The target was a pentapeptide repeat-containing protein from a Nitrospinota bacterium.

Target sequence: MNMTREKLEQLIEEAAQKGEPLSLEGEDLSWADLSGCDLTDANLRGASLVRANLSGADLSGADLREADFRNADLEGAVLRDALLSDADVAGASFREADLVGADMEGVNFDEAIVEDAQFL

Starting minibinder sequence: MLEKLQALMARMNHEQLKAFIPVYTRLKKKYGEIARREGGEITPEIMAAFQEELAGEMEEILRNN

The two are predicted to dock like this:
Amino acid sequence: MNMTREKLEQLIEEAAQKGEPLSLEGEDLSWADLSGCDLTDANLRGASLVRANLSGADLSGADLREADFRNADLEGAVLRDALLSDADVAGASFREADLVGADMEGVNFDEAIVEDAQFL
Amino acid sequence: MLEKLQALMARMNHEQLKAFIPVYTRLKKKYGEIARREGGEITPEIMAAFQEELAGEMEEILRNN
């Protein structure tokens, strides 16, 4: 884990104050606690989110292309209109997540949990 | 038609949802290519065709347990 919850909240607040989307492109966020965070429109392209806790996070419109979500917890997360192309979701849980409008091209959900997830 | 699609999805168990995802992705790509070829807009006719084909595929998924 390379990112504390306090540092993350500071970065989110700073981006909001500047009126700019938060960028964490390529960052190592493995094992991070991102639960409930407002990550709308954030750039997480290519980030490592291995075993991260994203439960209840708002990832609406986020750029998650090529992100590594192996074994991450996205239960109840909002991913409306998110870009998930080529993300690795093996072992991740999308239980009750909202994926309406998400771009899922190249994503293999065979080893993910998708129970009660919404796609329509 | 959207309400019908939502009702069909609500009947799916975990394994059926996993089967649904690649069908949905493939059909979105197919009808996106059709729209691009025919002027770049998703017309009501293209949307209706997409939704009709998706409903048929979802009904097939539900029949296969």
């Amino acid at each position: 884990m390379n990112m504390t919850r306090e540092k993350l909240e500071q970065l989110i607040e700073e981006a909001a104050q500047k009126g700019e989307p938060l960028s964490l492109e390529g960052e190592d966020l493995s094992w991070a606690d991102l639960s409930g965070c407002d990550l709308t429109d954030a750039n997480l392209r290519g980030a490592s989110l291995v075993r991260a806790n994203l439960s209840g996070a708002d990832l609406s419109g986020a750029d998650l292309r090529e992100a590594d979500f192996r074994n991450a917890d996205l239960e109840g997360a909002v991913l409306r209109d998110a870009l998930l192309s080529d993300a690795d979701v093996a072992g991740a849980s999308f239980r009750e997540a909202d994926l309406v409008g998400a771009d899922m091209e190249g994503v293999n959900f065979d080893e993910a949990i998708v129970e009660d997830a919404q796609f329509l | 038609m959207l309400e019908k699609l939502q009702a069909l999805m609500a009947r799916m168990n975990h394994e059926q949802l996993k089967a649904f995802i690649p069908v949905y992705t493939r059909l979105k790509k197919k009808y996106g290519e059709i729209a691009r070829r025919e002027g770049g807009e998703i017309t009501p006719e293209i949307m209706a065709a997409f939704q009709e084909e998706l409903a048929g595929e979802m009904e097939e998924i539900l029949r296969n347990n």

All structures and effects on binding came from computational prediction, not measurement.

## Step 1: Leu17Lys/Lys29Ile/Leu54Phe

The Leu17Lys/Lys29Ile/Leu54Phe variant was predicted to bind far worse than its parent, the starting design, and was dropped. In the parent, binder Leu17 lay against target Val114, binder Lys29 formed a salt bridge with target Glu105, and binder Leu54 grazed target Leu120. The variant could not be placed reliably. Charging a hydrophobic contact and removing the salt bridge were both plausible causes.

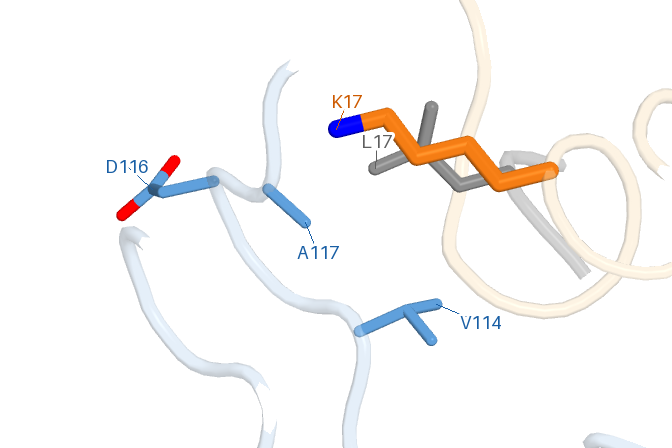
Binder swap Leu17Lys, with the old side chain in gray, the new one in orange, and target Val114, Asp116 and Ala117 in blue. Here and below, any dashes link polar atoms that lie close in one sampled model; a bond that most other predictions lack is treated as absent in the text.

## Step 2: Phe20Ile/Tyr24Ile

Here Phe20Ile/Tyr24Ile lowered predicted binding, and the parent was retained. On the binder's second helix, Phe20 had contacted target Phe119 and Leu120, and Tyr24 had contacted target Met104 and Leu120. No dependable binding mode emerged for the variant. The shorter, branched isoleucines may have fitted this hydrophobic patch poorly, although their effects were not separated.

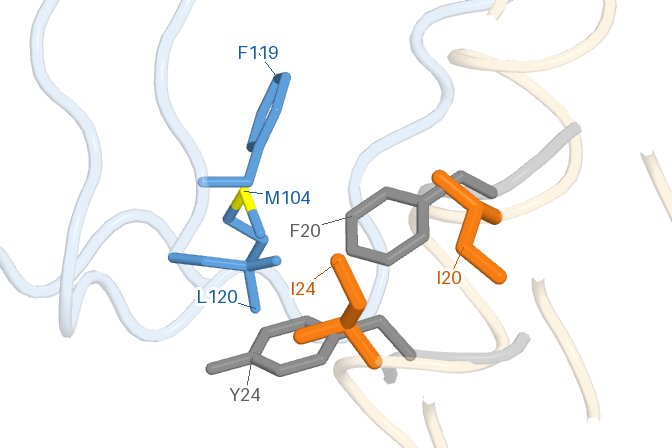
Binder swaps Phe20Ile/Tyr24Ile with target Met104, Phe119 and Leu120.

## Step 3: Met9His

Met9His was predicted to benefit binding relative to the parent and was carried forward. Like methionine, histidine at this first-helix position rested against target Gln118, Phe119 and Leu120, but it added a hydrogen bond to the Phe119 backbone. Binder Lys29 also gained packing against target Glu105. The improvement probably came from a ring that could engage the backbone while preserving the packing.

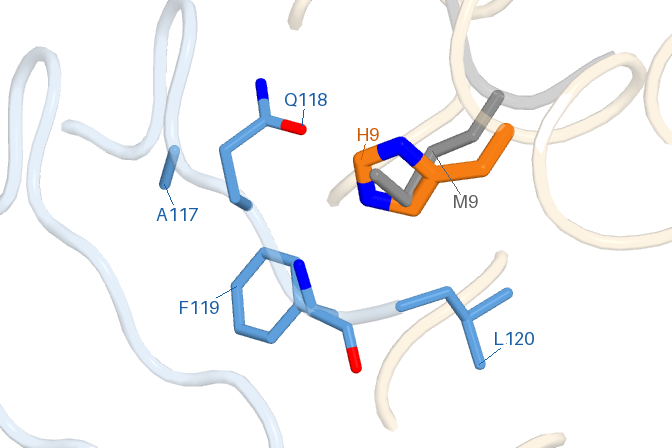
Binder swap Met9His with target Ala117, Gln118, Phe119 and Leu120.

## Step 4: Leu5Phe

For Leu5Phe, the finding was that modelled binding deteriorated, so the swap was discarded. Both side chains made only marginal contact with target Leu120, but neighbouring binder Gln6 lost its packing against that residue. The larger ring may have disturbed the seating of the first helix while adding nothing itself.

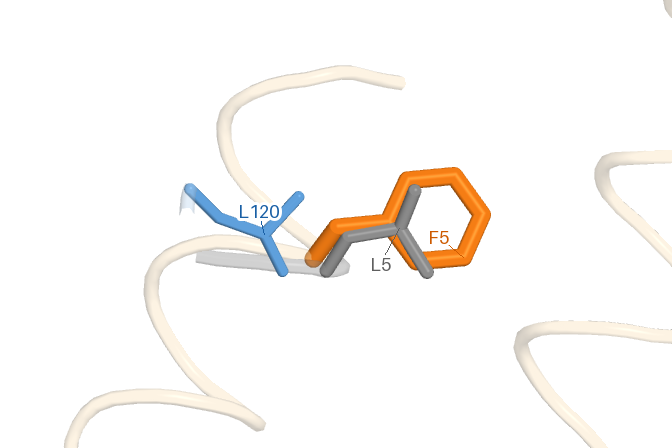
Binder swap Leu5Phe with target Leu120.

## Step 5: Gln6Arg/His9Ala/Asn65Gln

Gln6Arg/His9Ala/Asn65Gln was evaluated for its effect on binding, and the prediction was unfavorable, leaving the parent in place. Binder Arg6 kept the contact with target Leu120, and binder position 65 had no steady contact in either form. Binder Ala9 merely brushed target Leu120, giving up the histidine's packing and hydrogen bond, while binder His14 lost packing against target Glu115. Truncating position 9 was the likeliest cause, though it was not tested alone.

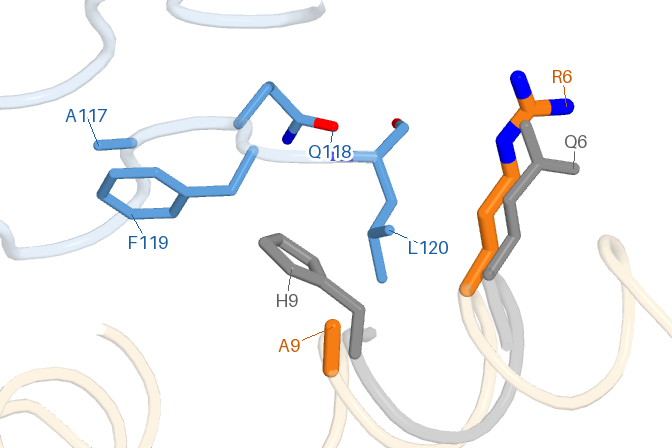
Binder swaps Gln6Arg/His9Ala with target Ala117, Gln118, Phe119 and Leu120.

## Step 6: Thr25Val

The Thr25Val variant was predicted to bind better and became the parent. Threonine, on the binder's second helix, had contacted target Glu105; valine kept that contact and also engaged target Met104. The two residues are similar in shape, so exchanging a hydroxyl for a methyl group probably offered the methionine a more suitable nonpolar surface.

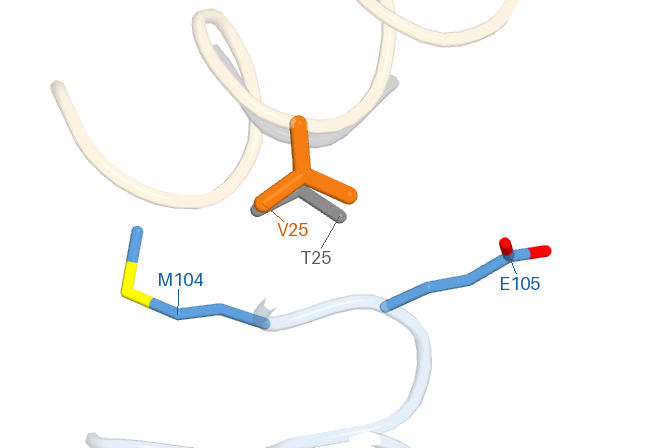
Binder swap Thr25Val with target Met104 and Glu105.

## Step 7: Phe20Trp/Lys29Arg/Leu54Tyr

Here Phe20Trp/Lys29Arg/Leu54Tyr sharply lowered predicted binding and was rejected. Binder Phe20 had sat against target Phe119 and Leu120, binder Lys29 had paired with target Glu105, and binder Leu54 had skimmed target Leu120. The variant's placement was too uncertain to assign contacts. Because arginine preserves the positive charge, crowding by the larger aromatics near target Leu120 was a reasonable but unproven explanation.

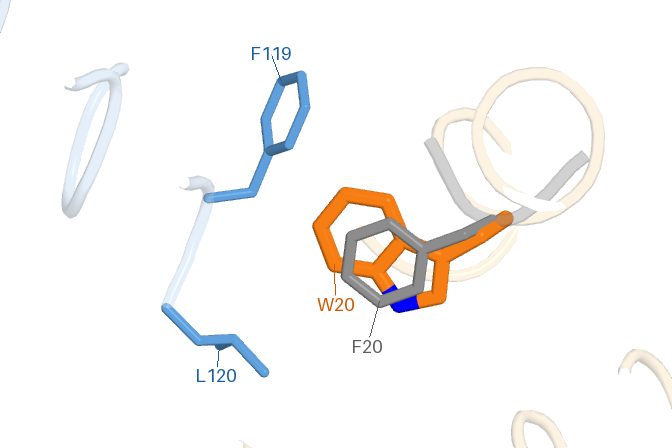
Binder swap Phe20Trp with target Phe119 and Leu120.

## Step 8: Gln6Arg

Gln6Arg alone was predicted to be neutral for binding relative to the parent and was not adopted at this step. Either side chain leaned on target Leu120, presumably through its methylene groups. This suggested that the arginine had not caused the decline in step 5.

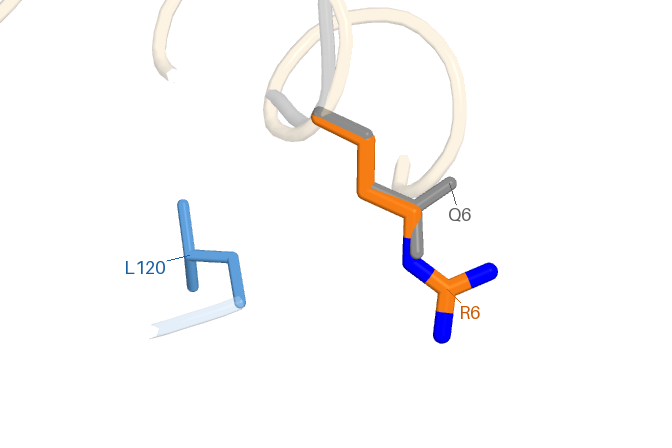
Binder swap Gln6Arg with target Leu120.

## Step 9: Gln6Arg/Tyr24Leu

For Gln6Arg/Tyr24Leu, modelled binding improved, and both swaps were kept. Binder position 6 still contacted target Leu120. Binder Tyr24 had pressed against target Met104 and Leu120, whereas leucine only grazed these and target Phe119; meanwhile, binder Ile21 gained contact with target Met104. Since Gln6Arg alone had been neutral, the gain pointed to Tyr24Leu, which may have let the helix settle more closely against the hydrophobic patch.

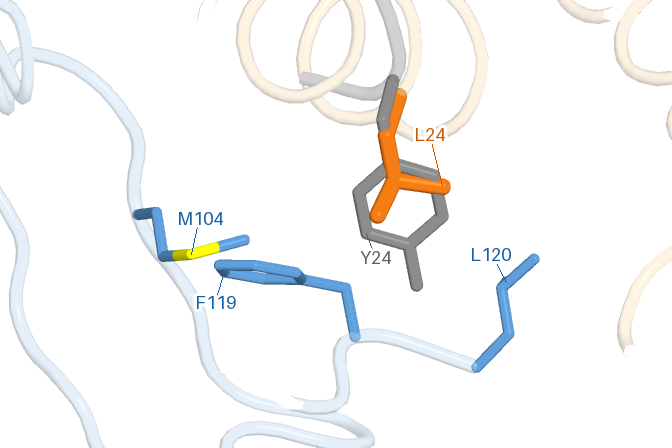
Binder swap Tyr24Leu with target Met104, Phe119 and Leu120.

## Step 10: His9Phe/Leu17Met/Val25Ala

His9Phe/Leu17Met/Val25Ala was assessed as strongly unfavorable for predicted binding and was dropped. Binder Phe9 preserved the histidine's packing but lost its hydrogen bond to target Phe119. Binder Met17, like leucine, contacted target Val114 and Phe119. Binder Ala25 gave up valine's packing against target Met104 and Glu105, scarcely reaching the former. At target Val114, binder Ile21 gained contact and binder His14 lost its hydrogen bond. The lost backbone bonds and the smaller residue at position 25 may both have contributed.

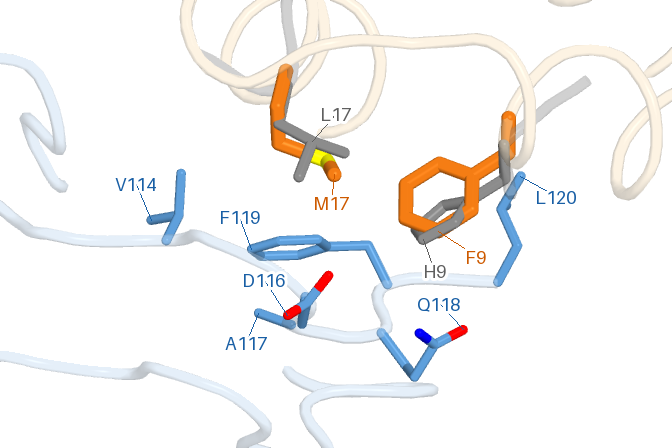
Binder swaps His9Phe/Leu17Met with target Val114, Asp116, Ala117, Gln118, Phe119 and Leu120.

## Step 11: His9Ala/His14Asn/Val25Met

The His9Ala/His14Asn/Val25Met variant was predicted to bind worse and was set aside. Binder Ala9 again lost the histidine's packing and hydrogen bond, and binder Met25 contacted target Met104 but not Glu105. Binder Asn14 gave up packing against target Ile113, Val114 and Glu115, but kept the backbone bond to Val114 and added one to Glu115. Binder Arg6 gained a bond to the target Leu120 backbone, and binder Lys18 shifted from target Val114 to Phe109. The losses apparently outweighed the new bonds, but no swap could be judged individually.

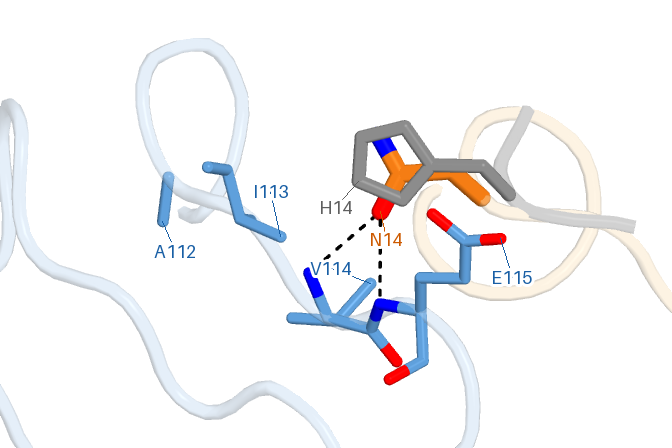
Binder swap His14Asn with target Ala112, Ile113, Val114 and Glu115.

## Step 12: Phe20Glu

Here Phe20Glu greatly lowered computed binding, and the parent stood. The phenyl ring had lain against target Phe119 and Leu120, whereas glutamate hardly reached Leu120. The hydrogen bond from binder His9 moved from target Phe119 to Ala117, and binder His14 and Leu17 lost packing against target Glu115 and Phe119, respectively. Replacing the ring with a charge at this nonpolar site appeared to unsettle the wider interface.

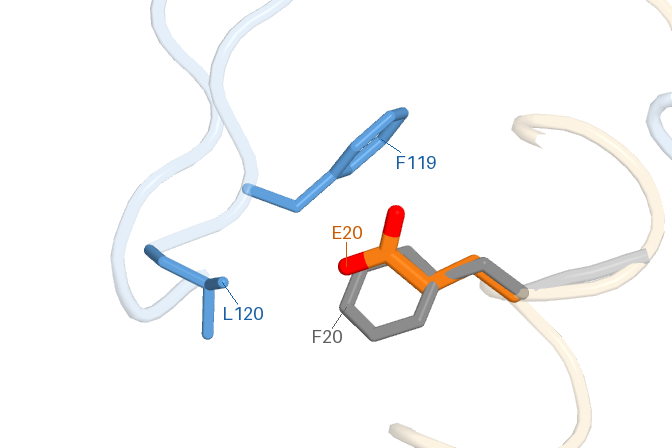
Binder swap Phe20Glu with target Phe119 and Leu120.

## Step 13: Glu38Gln

Glu38Gln was expected to be neutral for binding relative to the parent, which stayed unchanged. Neither residue at this second-helix position made steady contact with the target, consistent with the charge there mattering little.

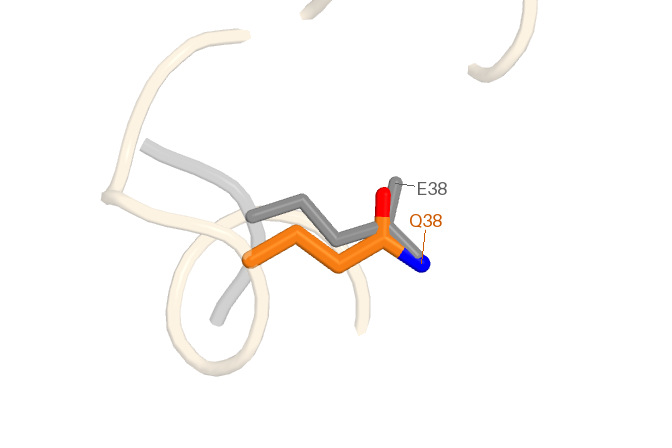
Binder swap Glu38Gln, with no target residue close enough to be drawn.

## Step 14: Arg11Gln/Glu38Gln

For Arg11Gln/Glu38Gln, predicted binding held steady, and the parent was retained. Binder position 11, on the first helix, lacked a persistent target contact before and after the swap, as did position 38. Neither charge seemed to contribute to the interface.

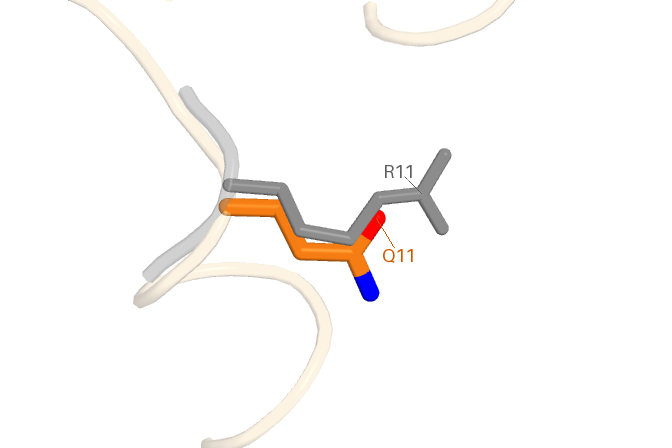
Binder swap Arg11Gln, with no target residue near enough to be shown.

## Step 15: Arg6Ser/Leu17Gln/Met58Leu

Arg6Ser/Leu17Gln/Met58Leu was evaluated, and its predicted effect on binding was highly unfavorable, so it was discarded. Binder Arg6 and third-helix Met58 had both contacted target Leu120; serine lost that contact and leucine barely maintained it, although binder Leu24 gained packing there. Binder Gln17 stayed against target Phe119 and bonded to the Ala117 backbone, but lost leucine's contact with target Val114. The new bond probably could not offset the combined loss of hydrophobic packing.

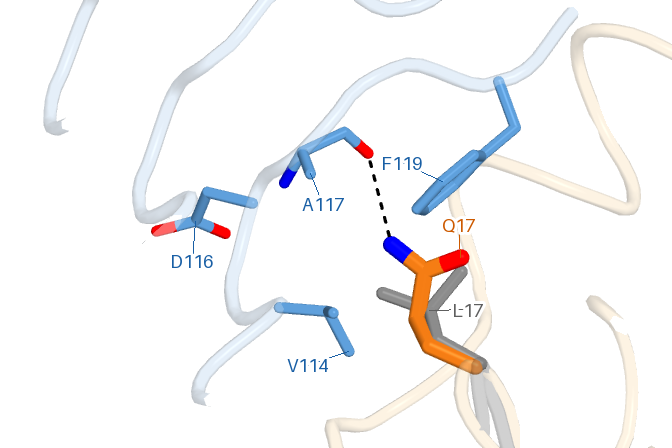
Binder swap Leu17Gln with target Val114, Asp116, Ala117 and Phe119.

## Step 16: Ala19Lys

The Ala19Lys variant showed neither gain nor loss in predicted binding and did not replace the parent. Although flanked by interface residues Lys18 and Phe20, binder position 19 made no steady target contact as alanine or lysine. The turn of the helix presumably directed it away from the target.

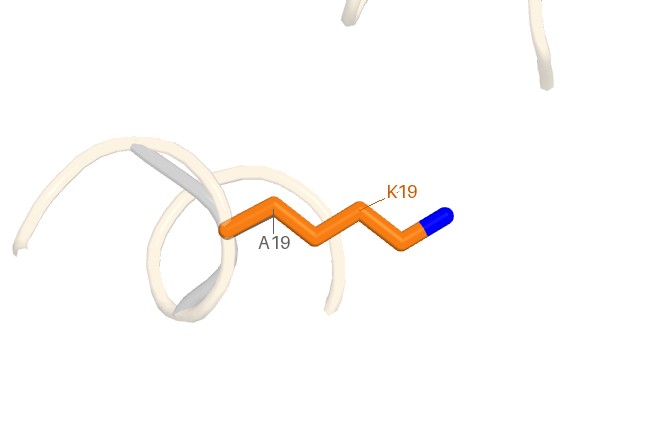
Binder swap Ala19Lys, with no target residue close enough to be drawn.

## Step 17: His9Ser/Ile21Gly/Lys28Ala

Here His9Ser/Ile21Gly/Lys28Ala lowered predicted binding severely and was rejected. Binder His9 had supplied packing and a backbone hydrogen bond at target Phe119, binder Ile21 had contacted target Met104, Phe109 and Phe119, and binder Lys28 had only brushed target Gly101 and Ala102. No reliable arrangement was obtained for the variant. The truncations at positions 9 and 21 probably removed central contacts, and glycine may also have weakened the helix.

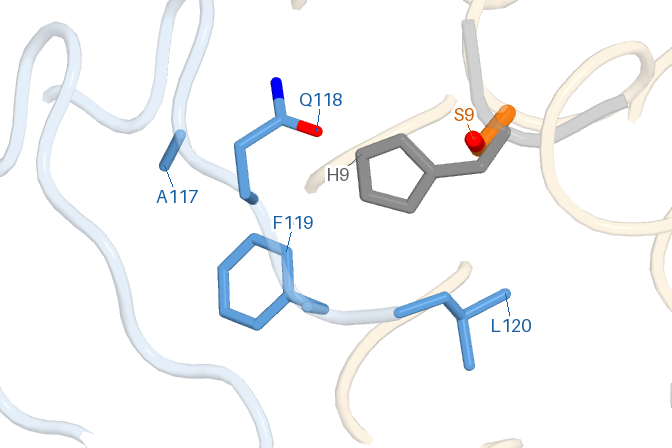
Binder swap His9Ser, with the variant laid onto the parent's pose, beside target Ala117, Gln118, Phe119 and Leu120.

## Step 18: His14Asn/Ala19Lys/Glu38Gln

His14Asn/Ala19Lys/Glu38Gln was predicted to be beneficial for binding relative to the parent, and all three swaps were carried forward. Binder Asn14 lost the histidine's packing against target Ile113 and Val114, but kept the Val114 backbone bond and the packing against Glu115. It also gained hydrogen bonding to target Glu115, involving both that residue's backbone and its own. Binder Lys18 lost contact with target Val114.

Binder Lys19 and Gln38 made no steady contacts and had each been neutral alone, so His14Asn was the probable source of the gain, its compact amide suiting the target backbone. The decline in step 11 therefore more likely came from the accompanying swaps.

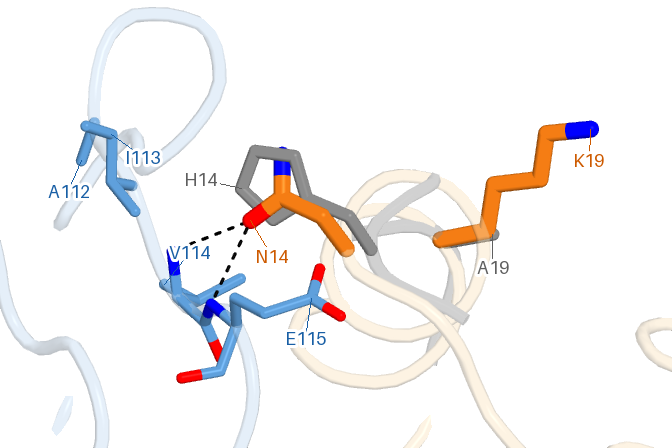
Binder swaps His14Asn/Ala19Lys with target Ala112, Ile113, Val114 and Glu115.

## Step 19: Leu5Met

For Leu5Met, computed binding was essentially unchanged, and the swap was not adopted. Methionine, like leucine, only grazed target Leu120. Its flexible chain may have been easier to accommodate than the ring tried in step 4.

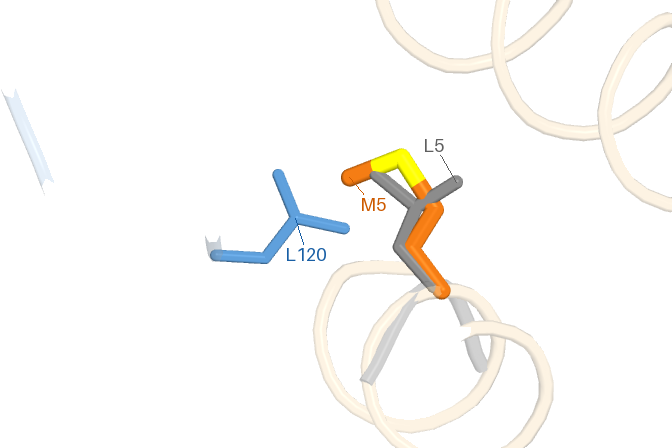
Binder swap Leu5Met with target Leu120.

## Final design and interface preferences

The best design came from step 18 and carried Gln6Arg/Met9His/His14Asn/Ala19Lys/Tyr24Leu/Thr25Val/Glu38Gln. It was predicted to bind far better than the starting design, and its interface was modelled with confidence.

Final sequence: MLEKLRALHARMNNEQLKKFIPVLVRLKKKYGEIARRQGGEITPEIMAAFQEELAGEMEEILRNN

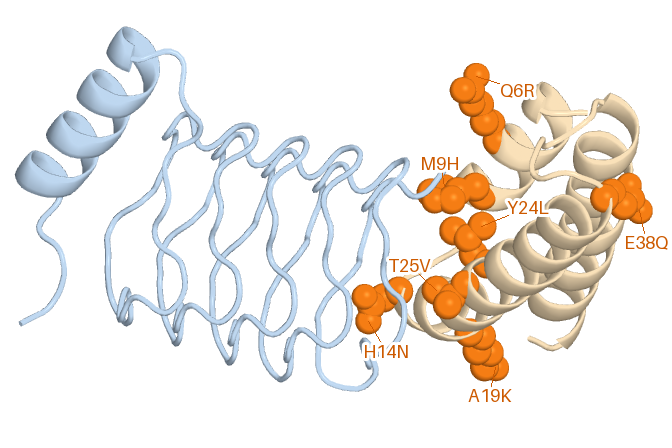
The whole final complex, with the target in pale blue, the binder in pale orange, and side chains that differ from the start as orange spheres.

The predictions favored a binder that covered the hydrophobic side chains of the target's C-terminal loops while hydrogen bonding to their backbone. The nonpolar face comprised binder Leu17, Phe20, Ile21, Val25 and Met58, set against target Met104, Phe109, Val114, Phe119 and Leu120. A phenyl ring was preferred at binder position 20, with aliphatic residues around it, including leucine over tyrosine at 24 and valine over threonine at 25.

The favored polar contacts joined binder His9 to the backbone of target Phe119, binder Asn14 to that of target Val114 and Glu115, and binder Lys18 to that of target Asp110 and Ala112. Binder Lys29 supplied a positive charge opposite target Glu105, while swaps at binder positions 11, 19 and 38 made little difference.

The clearest things to avoid in the binder were a negative charge at position 20 and a bulky ring at 5. Less certainly, because the swaps came in groups, the predictions also disfavored replacing His9, placing polar residues at 17, truncating 21 or 25, and either crowding or thinning the packing around target Leu120.